# Mutating a nanobody against a cell wall biosynthesis glycosyltransferase

The target is a cell wall biosynthesis glycosyltransferase from Pseudomonadota, possibly a single domain of it.

Target sequence: MIDVIIPCYNAENTLLRSVQSALNQAELGKIWLIDDSSTDRTFELMLSLKKQFPKKICIEQMPKNGGVAKARNWGALQSEAEIIAFLDADDAYEPQALQVAQAVMDFCPDVSLVRLDLKPVGIAEKICHASSI

Starting nanobody, numbered sequentially along the chain: QVQLVETGGGLVQAGGSLRLSCATSGFTLSDDDAGWYRQAPGKERELVASIYFGGQTLYADSVKGRFTISRDNAKNTISLEMNSLKPDDTAVYYCNIWRVRNPDEDNWGQGTQVTVSS

This is the structural model for those sequences.
Amino acid sequence: MIDVIIPCYNAENTLLRSVQSALNQAELGKIWLIDDSSTDRTFELMLSLKKQFPKKICIEQMPKNGGVAKARNWGALQSEAEIIAFLDADDAYEPQALQVAQAVMDFCPDVSLVRLDLKPVGIAEKICHASSI
Amino acid sequence: QVQLVETGGGLVQAGGSLRLSCATSGFTLSDDDAGWYRQAPGKERELVASIYFGGQTLYADSVKGRFTISRDNAKNTISLEMNSLKPDDTAVYYCNIWRVRNPDEDNWGQGTQVTVSS
């Protein structure tokens, strides 16, 4: 099972598509929605999604806007999953993205933690970040 | 008390269309989040379509492009237009409204049966 970390900042118009793409993954554990002190209706949408998918969606809120890297790190610290994938709140996974990521992680066991937002965190991050732009 | 009444089900041949309606009472529908779910015999209830505040929608992959959810606040109704129906769409269909509700679970009506013959 793979947990997905979605850092969210002012994503009221894009978050739904991102969350749905993660929900469609068979390998999905939990989705961690990390609000980075949004000022639009992003947090209201996160609450609505949690009510609809209470077993799949977890919510955290940063005390102030600290940037995407801090939100990703906070989400990763909350997850107890062996494998963590990141998804931007304005991006979406391709079908079977997490299945492919799981297969890559099984082949390359030293690529087990994906927390960096700047540059390659292994083959799995490339697959998870390269989903449909 | 919030009450939900689903209507518009029936028997239809494959390729046909139906329009389901969910009448709500006990409050005035406004910018509420709502959804249509279905349950086939021996299966768990599954999401079919959702509509969120501001009109954003989410569809199950199995119905995307064929079903359309809508909300009419003036009529206090939530509708599901179902086109190109398939035998696999056979189920009892339920609506639910959750954004302005307390999380008291199970604001489910009796549902409406949709049967698609091949």
């Amino acid at each position: 099972m793979i947990d997905v970390i979605i850092p969210c900042y002012n994503a009221e118009n894009t978050l739904l598509r991102s969350v749905q793409s993660a929900l469609n993954q068979a390998e999905l554990g939990k989705i961690w929605l990390i609000d980075d002190s949004s000022t639009d209706r992003t947090f209201e949408l996160m609450l609505s999604l949690k009510k609809q998918f209470p077993k799949k969606i977890c919510i955290e809120q940063m005390p102030k806007n600290g940037g995407v890297a801090k939100a990703r790190n906070w989400g990763a610290l909350q997850s107890e999953a062996e494998i963590i994938a990141f998804l931007d709140a304005d991006d979406a996974y391709e079908p079977q993205a997490l299945q492919v990521a799981q297969a890559v992680m099984d082949f390359c066991p030293d690529v087990s933690l994906v927390r960096l937002d700047l540059k390659p965190v292994g083959i799995a991050e490339k697959i998870c970040h390269a989903s449909s732009i | 008390q919030v009450q939900l009444v689903e209507t518009g089900g029936g028997l239809v041949q494959a390729g046909g269309s139906l329009r389901l309606s969910c009448a709500t009472s006990g409050f005035t529908l406004s910018d509420d989040d709502a959804g249509w779910y279905r349950q086939a015999p021996g299966k768990e209830r599954e999401l079919v379509a959702s509509i969120y505040f501001g009109g954003q929608t989410l569809y199950a992959d199995s119905v995307k492009g064929r079903f359309t959810i809508s909300r009419d606040n003036a009529k206090n109704t939530i509708s599901l237009e179902m086109n190109s129906l398939k035998p696999d769409d056979t189920a009892v269909y339920y609506c639910n409204i959750w954004r302005v509700r307390n999380p008291d679970e199970d604001n489910w009506g009796q549902g409406t049966q949709v049967t698609v013959s091949s």

All structures and changes in binding described here are computed predictions, and none is a lab measurement.

## Round 1: S30D/D33V/V100P

In the binder's CDR1, D33 hydrogen-bonds to target S48, while S30 has no lasting contact. Neither does V100 in CDR3.

Predicted affinity increases, and this variant becomes the parent. V33 rests against S48, P100 meets target E44, and D30 stays unengaged. Binder W98 gives up its hydrogen bond to S48 and its contact with target Q52, but gains target L47. Burying less charge and stiffening CDR3 could both help, though the mutations' shares cannot be separated.

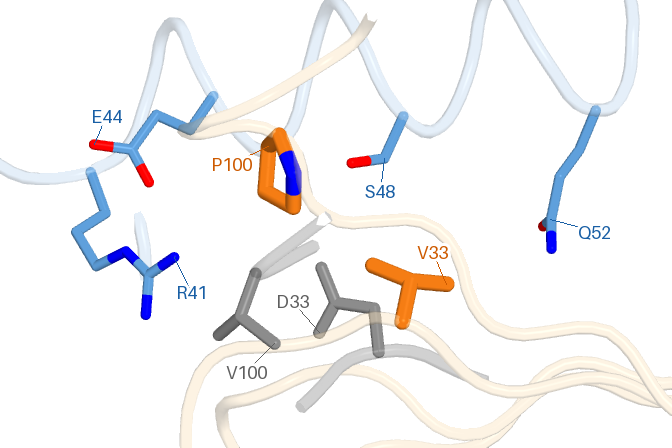
V100P and D33V near target R41, E44, S48 and Q52, with the old binder laid onto the new pose, old side chains gray, new ones orange and target residues blue. In every panel, a dashed line is a polar contact in that particular model; the text counts only contacts that most of the models share.

## Round 2: F53W

Binder F53, in CDR2, lies against target R41, E44 and L45.

Tryptophan comes out ahead in the prediction and is kept. It touches the same residues, although neighboring binder Y52 loses target L49. The larger ring probably covers more of the leucine and of the aliphatic stems of the charged side chains.

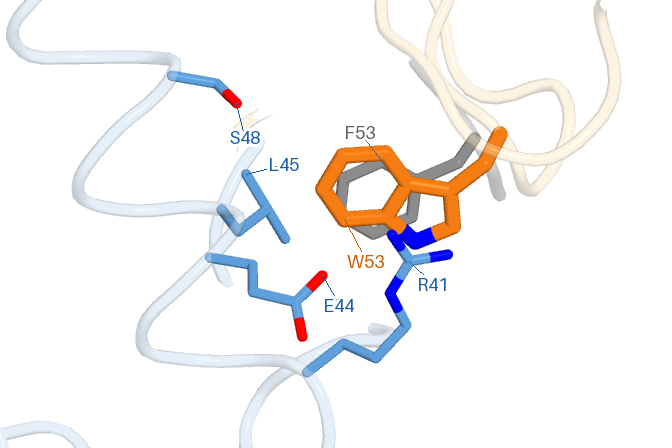
F53W beside target R41, E44, L45 and S48.

## Round 3: Y52F/R99N

Y52 in CDR2 touches target L16, L45, S48 and Q52, and hydrogen-bonds to Q52. R99 in CDR3 has no persistent partner in the parent.

The predicted effect is positive, so both mutations join the parent. F52 keeps the packing without the hydrogen bond, and N99 makes no regular contact. A leucine-lined site may prefer a ring with no hydroxyl to bury, but removing the arginine's charge could also contribute.

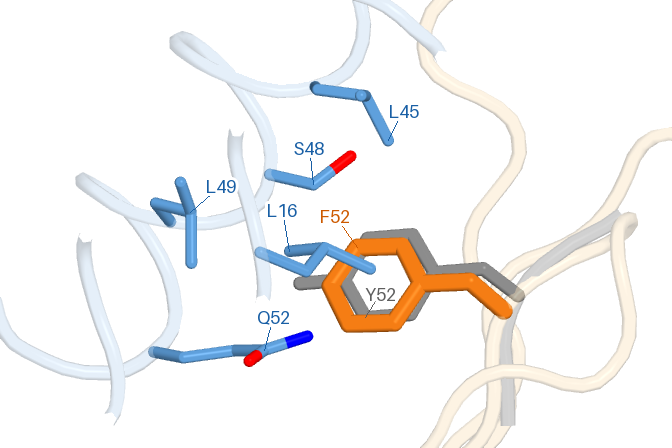
Y52F among target L16, L45, S48, L49 and Q52.

## Round 4: D31N/S50N/L58K

D31 in CDR1 holds target R41 through a salt bridge and a backbone hydrogen bond. In CDR2, S50 hydrogen-bonds to target Q52, and L58 sits against target Q20, L23 and F53.

Predicted binding is far weaker, and the parent stands. The variant has no reliable pose from which to read contacts. Neutralizing D31, crowding position 50 and putting lysine on a hydrophobic patch are all plausible causes.

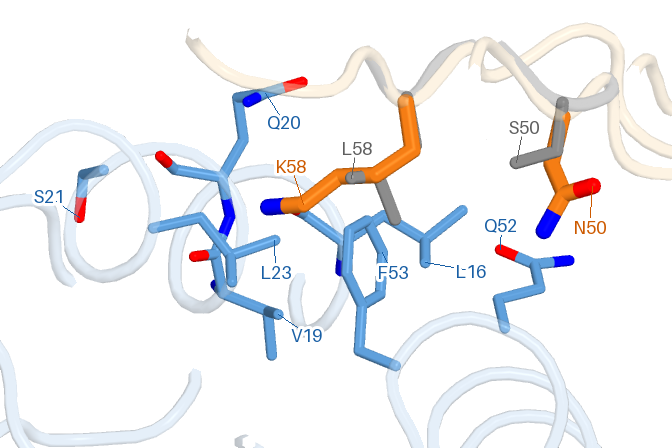
L58K and S50N near target L16, Q20, L23, Q52 and F53, with the variant laid onto the parent's pose.

## Round 5: L58F

Here only binder L58 changes, at its site on target Q20, L23 and F53.

The variant comes out behind in the prediction and is dropped. F58 retains those neighbors and also reaches target L16 and L49, so the contacts do not explain the loss. A flat, rigid ring may simply fit less comfortably than leucine.

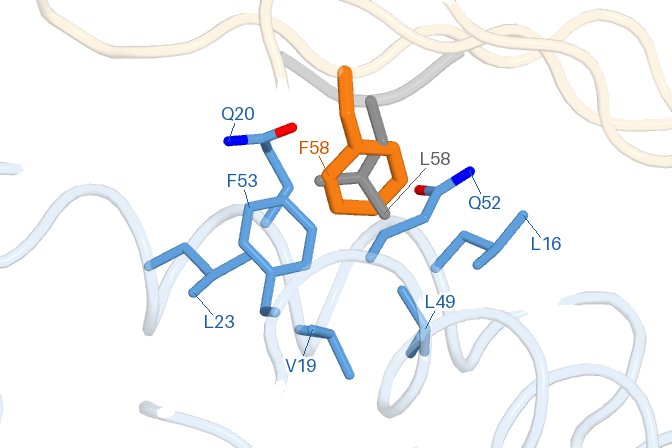
L58F surrounded by target L16, Q20, L23, L49 and F53.

## Round 6: L58F/N96D/D106W

The same replacement of L58 comes with mutations of two CDR3 residues that engage target K51: N96 by a hydrogen bond and D106 by a salt bridge.

This combination is predicted to impair binding and is set aside. D96 forms its own bridge to K51, W106 finds no partner, and F58 keeps leucine's contacts and adds target L16. Binder V33 presses closer to target S48, while binder Y59 loses its backbone hydrogen bond to target Q20. Since L58F is unfavorable alone, the CDR3 mutations are hard to judge.

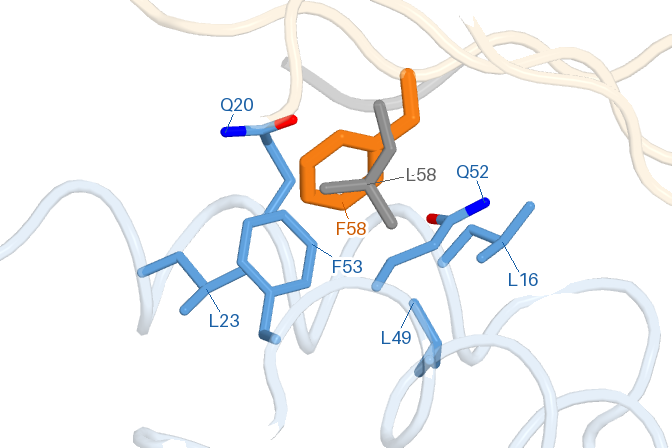
L58F next to target L16, Q20, L23 and F53.

## Round 7: N96R

Binder N96, which hydrogen-bonds to target K51, is replaced on its own.

Predicted affinity decreases sharply, so asparagine stays. R96 puts a positive charge close to K51. The binder's framework E44 loses its salt bridge to target K55, and binder F52 and W98 lose target Q52 and L47 respectively. Repulsion from the lysine likely unsettles this whole side of the interface.

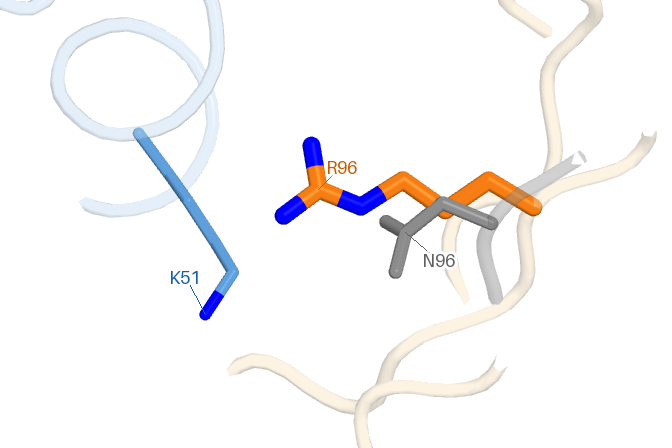
N96R and target K51.

## Round 8: P100L/R101L

Both CDR3 residues touch target E44. R101 forms a salt bridge with it and also lies against target R41, despite their like charges.

The predicted effect is strongly negative, and neither mutation is kept. No dependable pose emerges. Leucines offer neither proline's backbone restraint nor a charge to pair with E44, and either loss could matter.

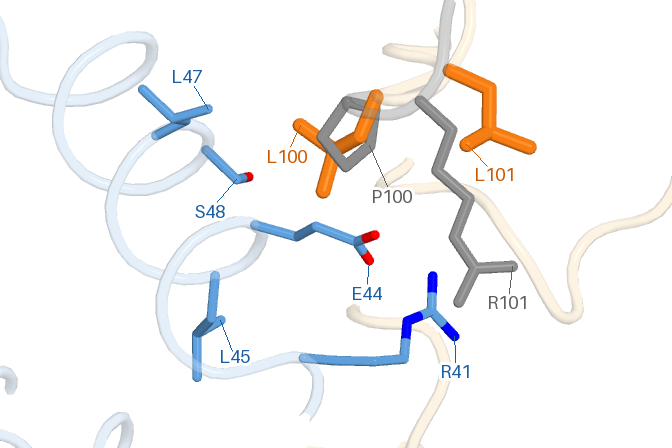
P100L and R101L near target R41, E44, L45, L47 and S48.

## Round 9: W98Q

W98 in CDR3 spans target L47, S48 and K51.

Predicted binding is weaker with glutamine, and the parent is retained. Q98 touches only K51. Binder F52 also slips off target S48 and Q52, and binder N96 loses its hydrogen bond, although L58 picks up target L16. The broad indole seems both to cover the helix and to keep other binder residues seated.

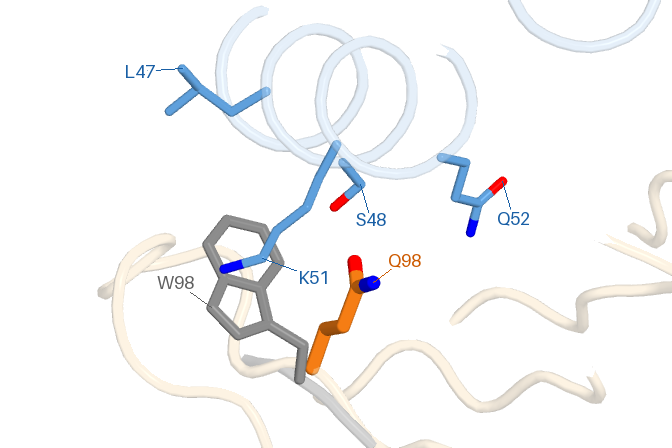
W98Q facing target L47, S48, K51 and Q52.

## Round 10: Y59P/W98R/D106W

The backbone of Y59 in CDR2 hydrogen-bonds to target Q20. Binder W98 covers target L47, S48 and K51, and binder D106 pairs with that lysine.

The variant falls far behind in the prediction and is discarded. Its placement is too uncertain to assign contacts. Proline lacks a backbone NH and may distort the strand, while the other mutations add a positive charge and remove a negative one beside K51.

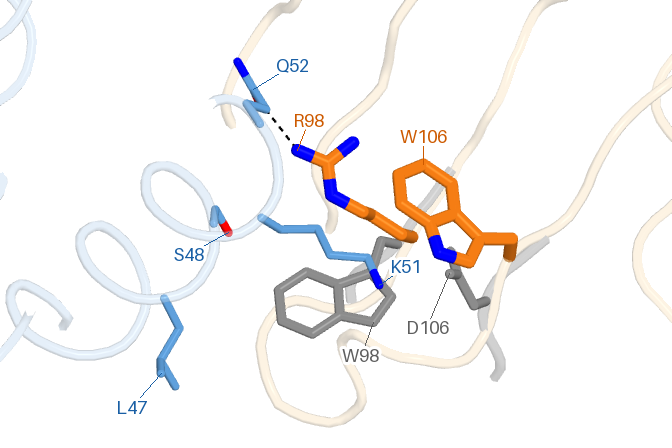
W98R and D106W near target L47, S48, K51 and Q52.

## Round 11: N96F/R101G

Binder N96 hydrogen-bonds to target K51, and binder R101 lies along target R41 and bridges to E44.

Predicted affinity decreases, leaving the parent unchanged. Neither new residue holds a contact. Binder F52 loses target S48 and Q52 and Y59 loses its bond to Q20, while L58 gains L16. Giving up both polar anchors probably lets the binder shift.

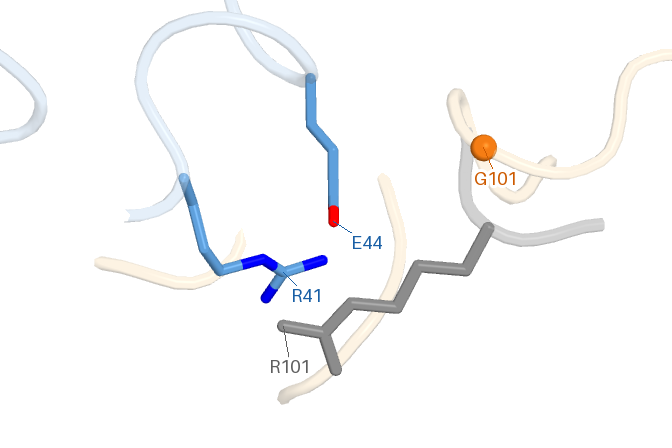
R101G beside target R41 and E44.

## Round 12: V33L/F52H

Binder V33 only grazes target S48 and Q52, whereas binder F52 is seated against them and against target L16 and L45.

The pair is predicted to impair binding and is not adopted. L33 makes fuller contact with S48 and Q52, but H52 merely brushes the leucines. Binder N96 loses target K51, and L58 gains L16. Histidine may be too small and polar for this site, or L33 may crowd it out.

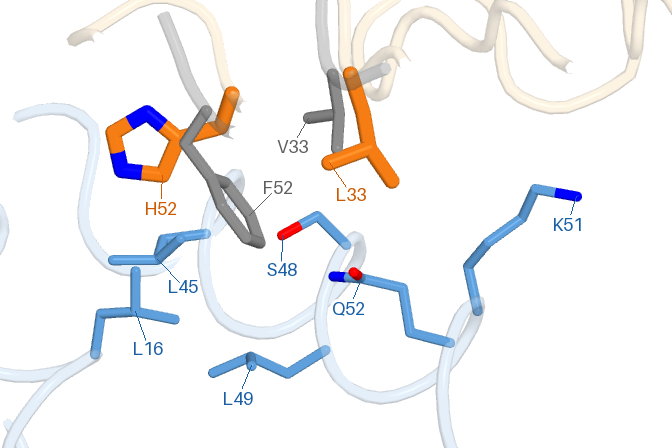
F52H and V33L among target L16, L45, S48 and Q52.

## Round 13: W98R/P100T/D106I

In the parent's CDR3, W98 covers target L47, S48 and K51, P100 touches target E44, and D106 bridges to K51.

Predicted binding is much weaker, so the parent carries on. R98 touches only K51, T100 skims R41, E44 and S48, and I106 has no partner. The changes around binder F52, N96 and L58 repeat those seen with W98Q. Lost aromatic cover probably combines with a less suitable charge near K51.

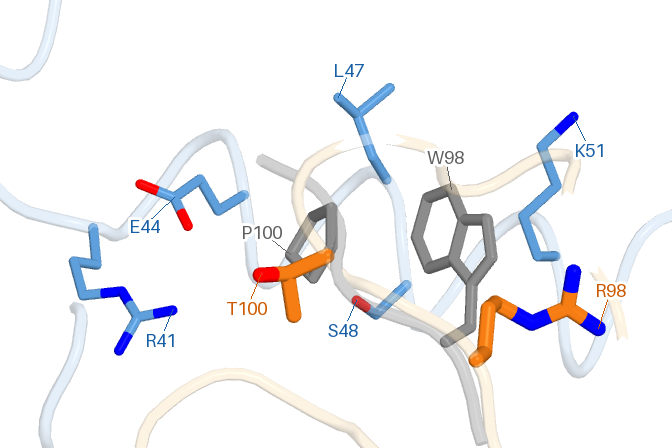
W98R and P100T near target R41, E44, L47, S48 and K51.

## Round 14: D31S/L58H/R101N

Binder D31 and R101 form salt bridges with target R41 and E44 respectively, and binder L58 contacts target Q20, L23 and F53.

The prediction puts this variant far behind, and it is dropped. No trustworthy pose is found. Removing both bridges while making position 58 polar could weaken both ends of the interface, but no one mutation can be blamed.

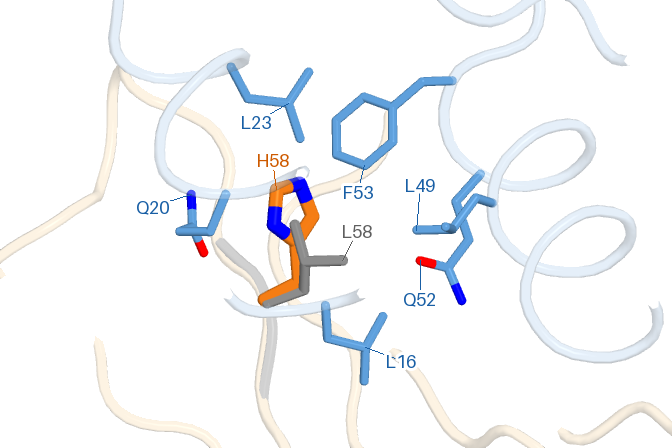
L58H near target L16, Q20, L23 and F53, with the variant laid onto the parent's pose.

## Round 15: V33T/W53Q

Binder V33 lightly touches target S48 and Q52, and binder W53 covers target R41, E44 and L45.

The predicted effect is negative, and the parent remains. T33 hydrogen-bonds to S48 and Q53 to R41, but Q53 no longer reaches E44 or L45. Binder F52 and P100 gain target L49 and L47, while L58 loses Q20 and N96 loses K51. The new hydrogen bonds apparently do not repay the lost aromatic surface, which agrees with the F53W result.

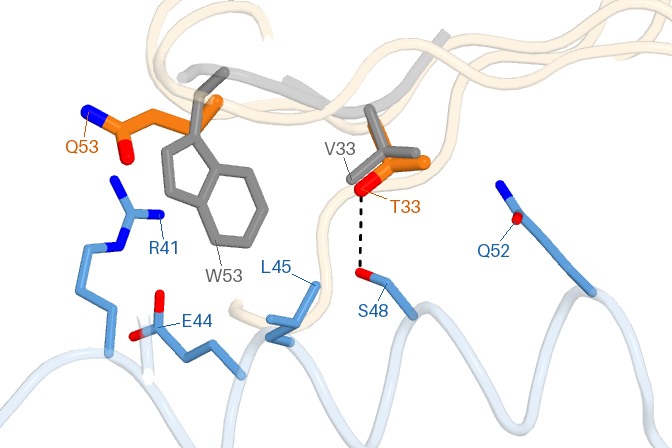
W53Q and V33T beside target R41, E44, L45 and S48.

## Round 16: Q56Y/W98L/P100Q

Q56 in CDR2 rests on target L16. Binder W98 spans target L47, S48 and K51, and binder P100 meets target E44.

These mutations are predicted to impair binding severely and are not kept. Y56 still touches L16, L98 contacts K51 and Q52, and Q100 hydrogen-bonds to S48. Binder P103 gains a backbone hydrogen bond to K51, but F52 loses Q52, and Y59 and N96 lose their hydrogen bonds. CDR3 probably settles differently without its tryptophan and proline.

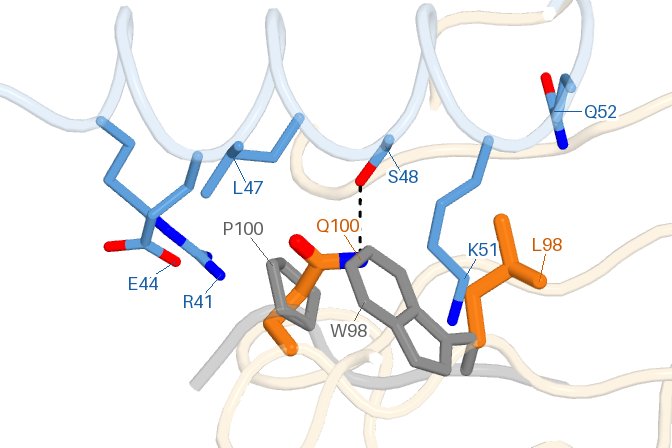
W98L and P100Q near target E44, L47, S48, K51 and Q52.

## Round 17: F52M/R101G

Binder F52 sits among target L16, L45, S48 and Q52, and binder R101 engages target R41 and E44.

Predicted affinity decreases steeply, and the variant is rejected. M52 keeps only the leucines, and G101 has no lasting contact. Binder N96 loses target K51, while L58 gains L16. A flexible chain may be a poor substitute for the ring, though the missing salt bridge could matter as well.

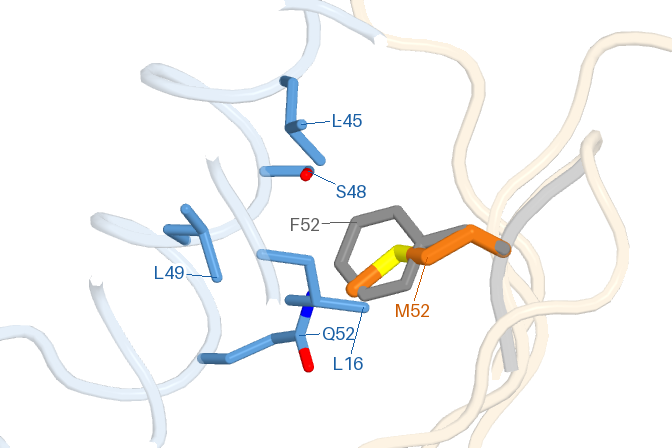
F52M among target L16, L45, S48, L49 and Q52.

## The final design: S30D/D33V/Y52F/F53W/R99N/V100P

The best design is the parent established in round 3. Its modelled interface is confident, and its predicted binding is much stronger than that of the starting nanobody.

Final sequence: QVQLVETGGGLVQAGGSLRLSCATSGFTLDDDVAGWYRQAPGKERELVASIFWGGQTLYADSVKGRFTISRDNAKNTISLEMNSLKPDDTAVYYCNIWNPRNPDEDNWGQGTQVTVSS

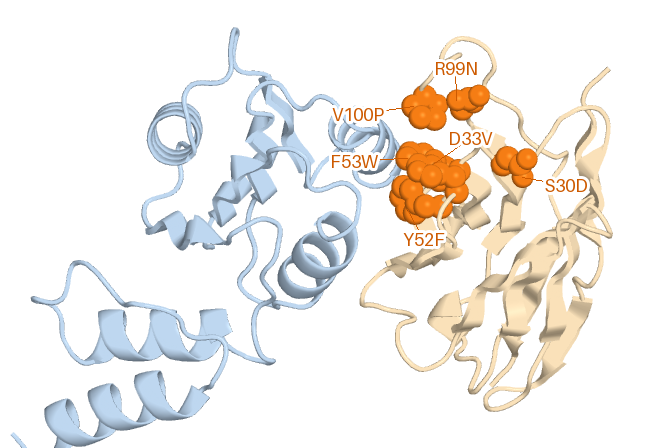
The whole final complex, with the target pale blue, the binder pale orange and side chains that differ from the start as orange spheres.

## What this target wants from a binder

The predictions favor large aromatic side chains along the target helix running from E44 to Q52. Tryptophan at binder position 53 covers R41, E44 and L45, and tryptophan at 98 covers L47, S48 and K51, each supported by a single mutation. Phenylalanine at 52 appears to suit the site between L16 and L45, though it is only ever changed alongside other residues. At 58, facing target Q20, L23 and F53, leucine is preferred to phenylalanine.

Around that core, the favored design complements the target's charges: binder D31 with R41, R101 with E44, N96 and D106 with K51, and framework E44 with K55. Binder S50 and the Y59 backbone hydrogen-bond to target Q52 and Q20, and valine at 33 and proline at 100 complete the packing. Apart from N96, the evidence for these positions comes from combined mutations or modelled contacts alone.

The predictions argue against a positive charge beside target K51, smaller or more polar replacements for the aromatics, and stripping out salt bridges. Extra contacts are no guarantee of stronger predicted binding, since L58F touches more of the target and still comes out behind.